# Designing a minibinder against a DUF1330 protein

The target is a DUF1330 domain-containing protein from Alphaproteobacteria.

Target sequence: MAAYIIAQIDVTDLEGYKKYASQTVAIAESFGGKCLVKAGASEQIEGAGPDRHVVIEMPDVATAKAFYNSDVYRAILPIALKNSNRDLVIVEGV

Starting binder: SRILRRKVERIAEEVLDDVVEEFAELRRQGVKMTEPEELAAVFIRLFQIMDERRDEMESPGVTLIEIYDAMGEVAKLYAEKAMAKLAKQ

Predicted complex (target, then binder):
Amino acid sequence: MAAYIIAQIDVTDLEGYKKYASQTVAIAESFGGKCLVKAGASEQIEGAGPDRHVVIEMPDVATAKAFYNSDVYRAILPIALKNSNRDLVIVEGV
Amino acid sequence: SRILRRKVERIAEEVLDDVVEEFAELRRQGVKMTEPEELAAVFIRLFQIMDERRDEMESPGVTLIEIYDAMGEVAKLYAEKAMAKLAKQ
Repeated sequence: MAAYIIAQIDVTDLEGYKKYASQTVAIAESFGGKCLVKAGASEQIEGAGPDRHVVIEMPDVATAKAFYNSDVYRAILPIALKNSNRDLVIVEGV
Repeated sequence: SRILRRKVERIAEEVLDDVVEEFAELRRQGVKMTEPEELAAVFIRLFQIMDERRDEMESPGVTLIEIYDAMGEVAKLYAEKAMAKLAKQ
């Protein structure tokens, strides 16, 4: 069953954040992931939230967790945390 | 730009065999990585080398964002090339 990494991101320093963001899709793809949304144009329909969204489809929940907890991803994760405020979830698909 | 892309590719081409040897040596030392982990590690290593040599990519009118984007695209391509070479070791 596919899983989805869904992130909502308030970027606080775009230049710093791009150092991280230019690497994430390639790393996710190495784990079999597919980027479905990366900072696409968005319209806030209800509520409030940040304007940057990422959706990555992963083969399953276990692989999504392995990617997130991998040494390779965690090597660049601090760049994201320094340059943004973000919420990230792993969601199982249907 | 085409000029920026060529500069980044030139750096990647220069270091490709050295990076392949670095990871071949890690394998010989018994470092174990799954294929996904190794591909990602090679990508990050290439991106690091490009970042250390970022001054070679700078020119008037080229933004840091453009440089990072080009680095990511080229590092992805060359990580795949490196993995193919490692598979032949």

However plausible they look, the structures and binding effects described here are all predicted, not measured.

## Around target S30 and V72

What happens when L39K puts a lysine in the binder's second helix? Predicted binding is improved, and this design becomes the incumbent, the best so far and the base for the next change. Both side chains rest against target S30, so the contacts do not explain the gain. A charged tip may suit this polar neighbour better than an oily one.

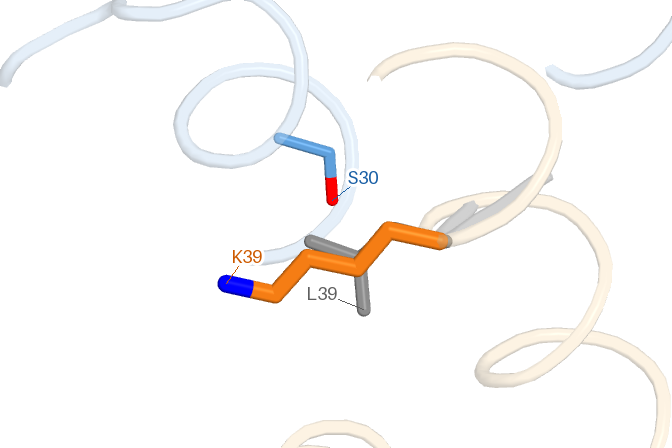
L39K beside target S30, with the old side chain in gray, the new one in orange and the target in blue. Dashes in these pictures mark polar contacts in a single prediction; a bond that most other predictions lack is treated as absent in the text.

How does the binder respond to E35P in helix 2 together with E73D in helix 3? It ranks higher, and both changes are carried forward. Neither position keeps a lasting contact with the target, before or after. Proline might steady the start of its helix, but the two effects cannot be separated.

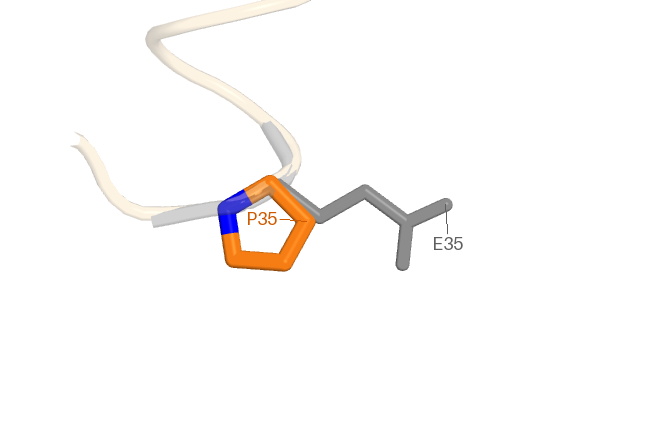
E35P, with no target residue near enough to be drawn.

Does it matter where a side chain branches, as with I44L in helix 2? The modelled interaction gets stronger, and L44 joins the incumbent. Isoleucine touches target I27 and V72, whereas leucine keeps only V72, so added contact is not the reason. Leucine branches farther from the backbone and may sit more comfortably in a helix.

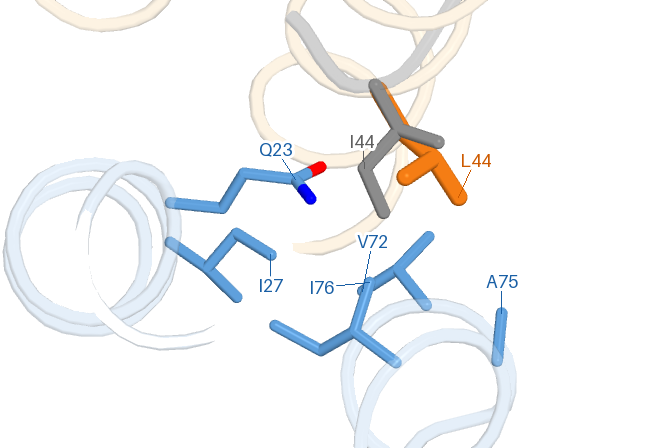
I44L with target Q23, I27, V72, A75 and I76.

## The salt bridges and the middle of the interface

What comes of D69E and K76R, which both preserve charge in helix 3? Predicted binding is essentially unchanged, so the incumbent stays. E69 forms the same salt bridge to target K18 as aspartate does, and R76, like lysine, lies against target A26 and pairs with E29. Charge may matter more here than exact shape.

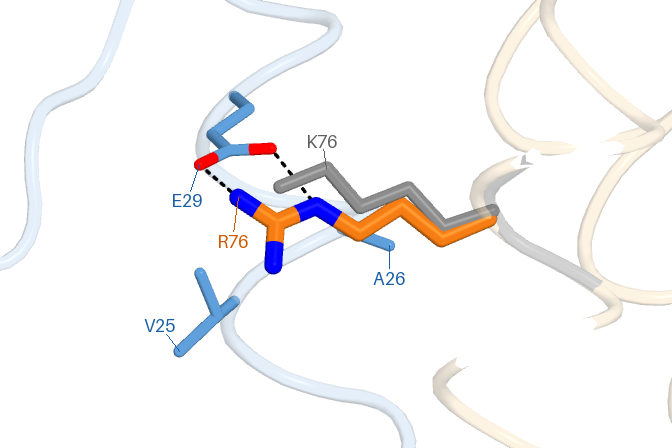
K76R with target V25, A26 and E29.

Suppose each of these helices gains a ring, through L44Y and G72H? The design ranks far lower and is set aside. In the incumbent, L44 meets target V72 and G72 only grazes target S22, while the variant cannot be placed reliably on the target. Crowding is a reasonable guess, though either ring could be responsible.

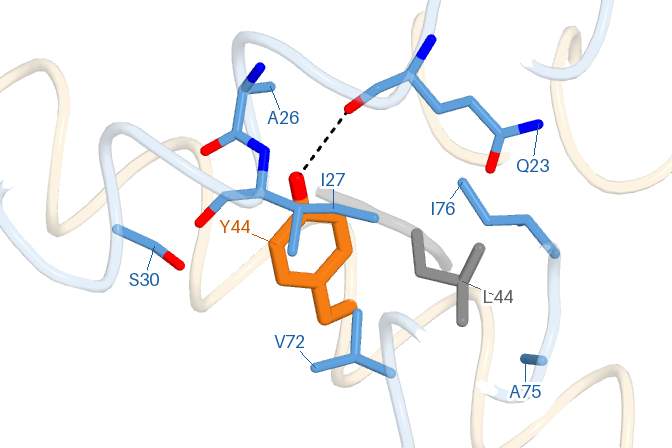
L44Y among target Q23, A26, I27, S30, V72, A75 and I76.

What does an extra hydroxyl do, when F43Y adds one in helix 2? It is expected to hurt, and F43 stays. Tyrosine retains the contacts with target Q23, A26 and I27 and adds a hydrogen bond to the backbone of target S22, while binder A40 loses touch with target I27. The new bond may not repay the cost of taking a hydroxyl out of water and fitting it into the interface.

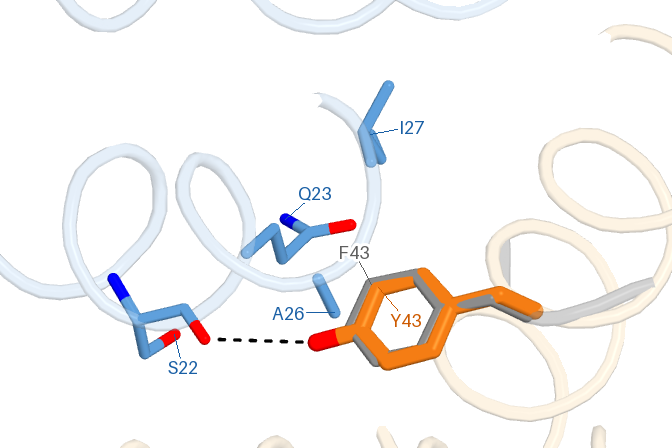
F43Y with target S22, Q23, A26 and I27.

How does a small polar residue compare with lysine in K39S? The design ranks about level, and K39 is retained. Serine makes a hydrogen bond to target S30, where lysine simply leans against it. This suggests that the position needs neither length nor positive charge.

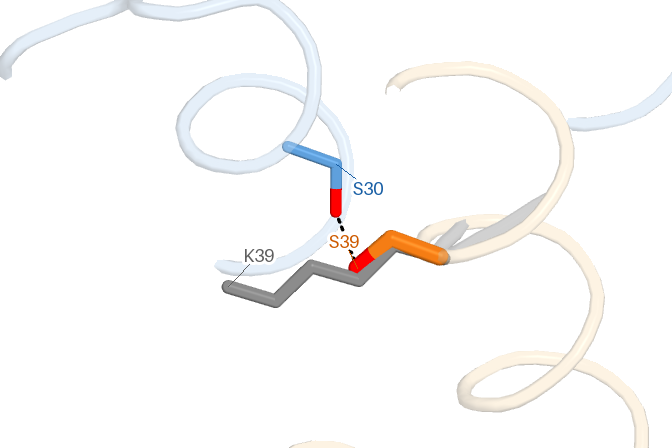
K39S next to target S30.

What if F47Q trades a ring for an amide farther along helix 2? Predicted binding is sharply reduced, and the change is dropped. F47 lies against target Q23, and with glutamine no dependable arrangement of the complex emerges. Although Q23 is polar, its side chain offers carbon surface that a broad ring probably covers well.

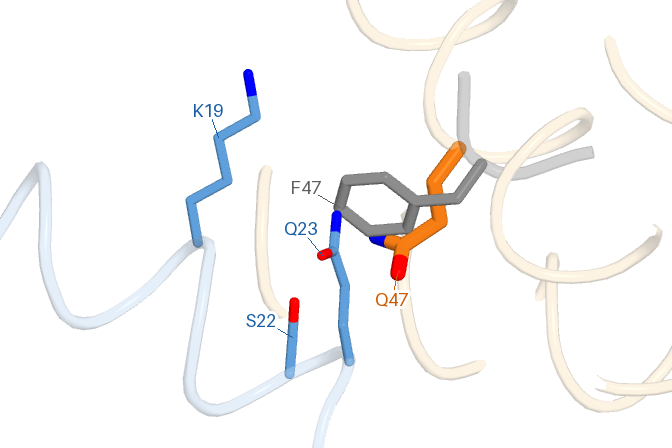
F47Q with target K19, S22 and Q23.

## Along the target helix from L14 to S30

Where do K39R in helix 2 and I65V in helix 3 leave the design? The modelled interaction is about as strong as before, and the incumbent stands. R39 hydrogen-bonds to the backbone of target S30, the residue lysine rests on. The shorter V65 still meets target E15 and K18 but no longer reaches L14. Both changes may be neutral, or a gain may cancel a loss.

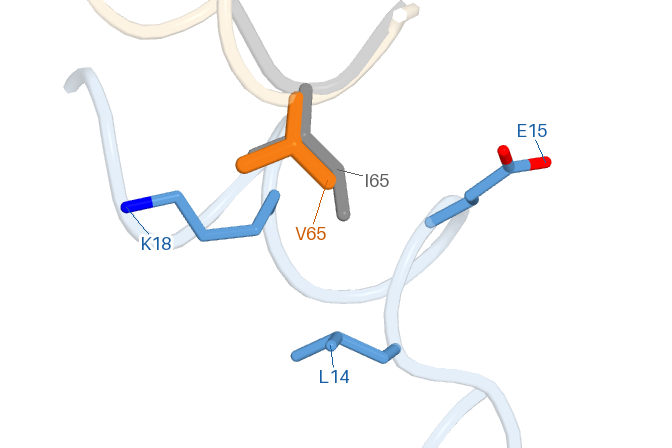
I65V with target L14, E15 and K18.

And if K39L restores the starting residue in this newer background? The design ranks lower, so lysine remains. Contact with target S30 again persists with either residue. Since serine does as well as lysine, a preference for polarity is the likeliest reading.

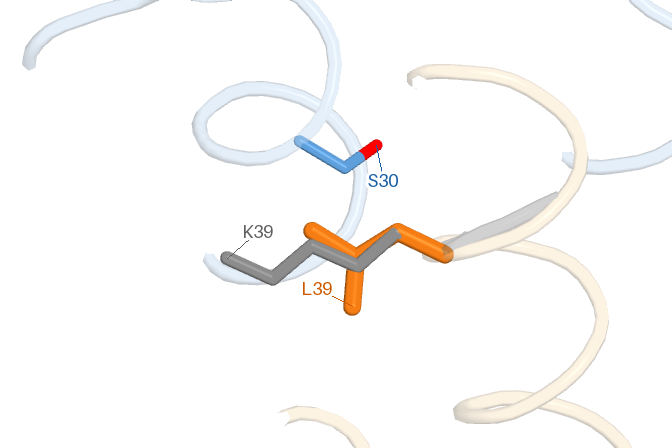
K39L beside target S30.

What follows when F43W in helix 2 is paired with L64R in helix 3? The modelled interaction gets much weaker, and neither change is kept. The incumbent sets F43 against target Q23, A26 and I27, and L64 against target E15, but the variant's placement is too uncertain to assign contacts. Tryptophan may be too bulky, or arginine may lose useful packing despite the nearby negative charge. This step cannot tell which.

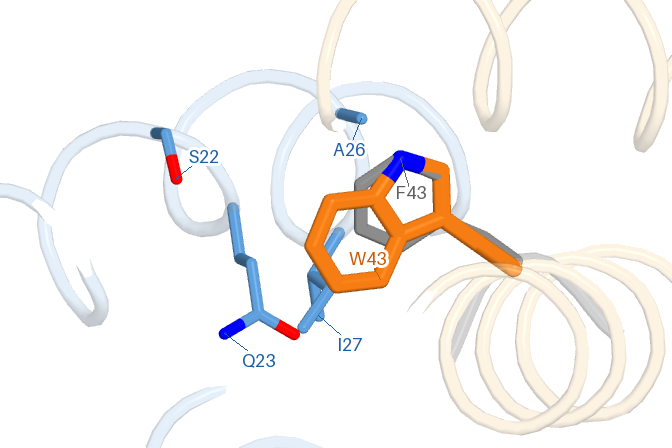
F43W laid onto the earlier design's pose, with target S22, Q23, A26 and I27.

How does helix 3 take to Y68Q? The change is expected to hurt greatly, and tyrosine is retained. Y68 lies along target K18 and K19, whereas the glutamine variant has no convincing docked position. Lysines have long hydrocarbon stems, and an aromatic face probably covers them better than a flexible amide can.

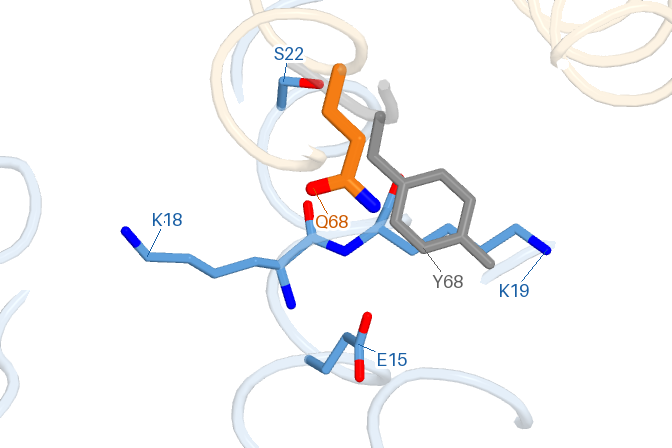
Y68Q with target E15, K18, K19 and S22.

## The surface around target Q23, I27 and V72

What is the effect of F43M, which exchanges the ring for a flexible nonpolar chain? Predicted binding is reduced, leaving the incumbent in place. Methionine holds on to target A26 and I27 but gives up Q23, and binder F47 picks up a contact with target K19. Hydrophobicity alone apparently cannot replace the breadth of the ring.

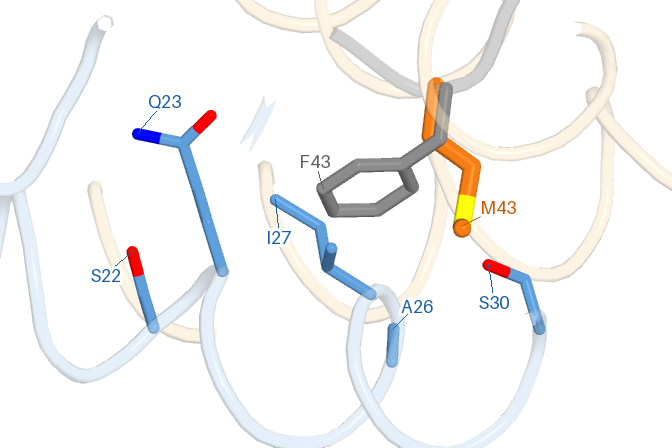
F43M with target S22, Q23, A26, I27 and S30.

What about a short polar side chain at the same site, F43N? This design ranks far lower and is discarded. Asparagine keeps none of phenylalanine's steady contacts, and binder A40 parts from target I27. Binder R54 also moves away from the like-charged target K19, but any relief is evidently too small to compensate. Alongside the milder losses with tyrosine and methionine, this points to a need for nonpolar bulk.

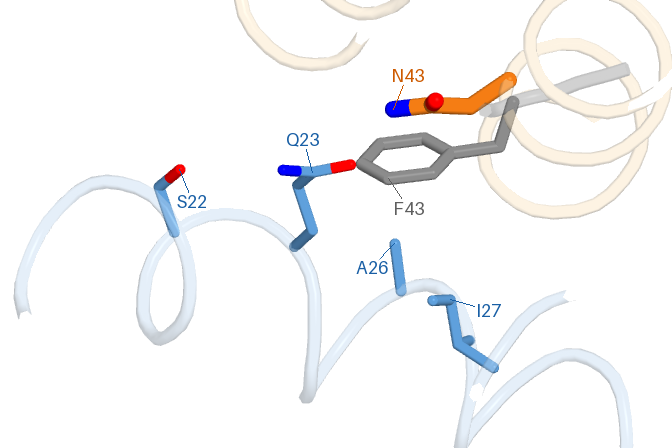
F43N with target S22, Q23, A26 and I27.

How do the neighbouring changes K39T and A40L play out in helix 2? Predicted binding is greatly reduced, and both are left behind. In the incumbent, K39 touches target S30 and A40 nestles against target I27 and V72, while the variant yields no trustworthy complex. Because serine is tolerated at 39, suspicion falls on leucine overfilling alanine's space, although A40L is not tested alone.

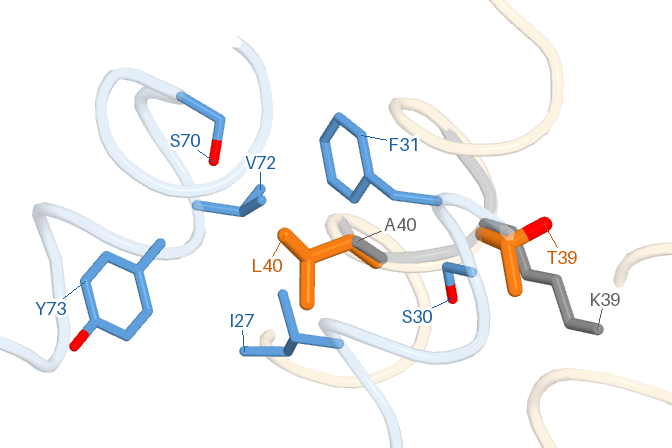
A40L and K39T laid onto the earlier design's pose, with target I27, S30, F31, S70, V72 and Y73.

What happens when L44Q brings an amide up to target V72? Predicted binding is about unchanged, and L44 stays. Glutamine preserves leucine's contact with that valine and adds a hydrogen bond to its backbone, while binder A40 loses its contact with target I27. These effects may offset each other, and the position seems not to require a purely nonpolar residue.

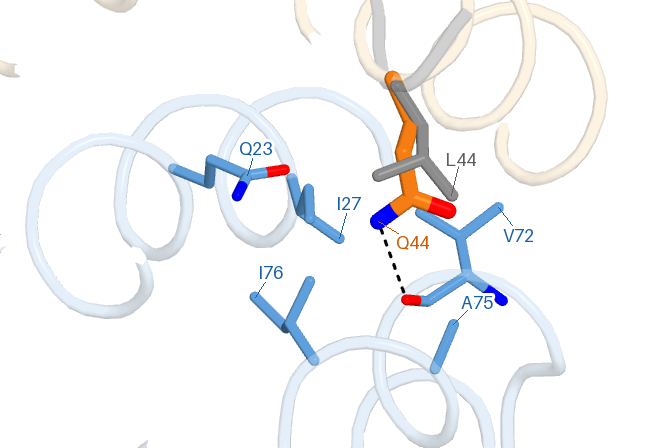
L44Q with target Q23, I27, V72, A75 and I76.

And how does an amide fare one helical turn along, in F47N? The modelled interaction gets far weaker, so F47 is kept. Asparagine still touches target Q23, as phenylalanine does, so the contact partner alone does not explain the drop. With glutamine also faring poorly here, the ring's size and nonpolar face are probably what count.

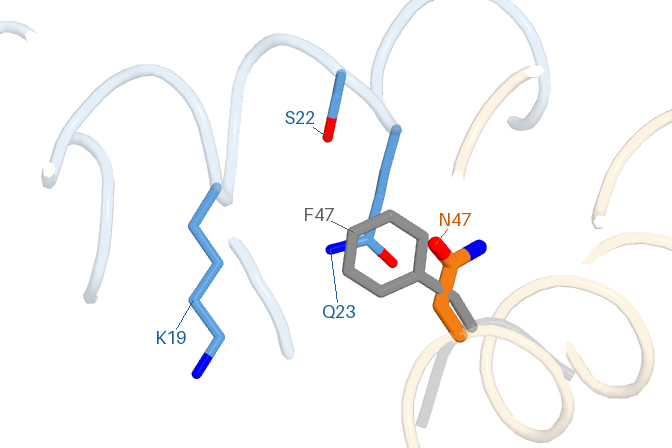
F47N with target K19, S22 and Q23.

## The whole interface

The best design overall carries E35P, L39K, I44L and E73D. It ranks far higher than the starting binder, and its interface is predicted with confidence.

Final binder: SRILRRKVERIAEEVLDDVVEEFAELRRQGVKMTPPEEKAAVFLRLFQIMDERRDEMESPGVTLIEIYDAMGDVAKLYAEKAMAKLAKQ

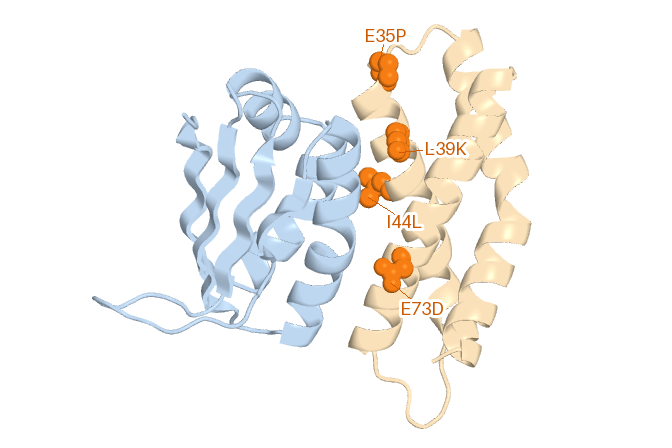
The whole final complex, with the target in pale blue, the binder in pale orange and the side chains that differ from the start as orange spheres.

The predictions favor a binder that lays aromatic side chains along the target helix: F43 against target Q23, A26 and I27, F47 against target Q23, and Y68 across target K18 and K19. An amide at any of these binder positions is expected to hurt greatly. At 43, phenylalanine also outranks tyrosine and methionine.

Around this core, they favor a polar residue at binder position 39, facing target S30, and leucine or glutamine at 44, facing target V72. Binder P36 and E37 cover target F31, while L64 and I65 meet the region around target E15. Binder D51, D69 and K76 pair with target K19, K18 and E29 respectively, though no step tests removing these charges. Binder P35 and D73 are favored as a pair, without steady target contact.

Added bulk is best treated with caution at binder positions 40, 43, 44 and 72, although the large losses there come from paired changes. A new hydrogen bond is also a poor reason on its own to accept a change, since no variant that gains one ranks higher. Close packing by side chains of suitable size appears to matter more to predicted binding.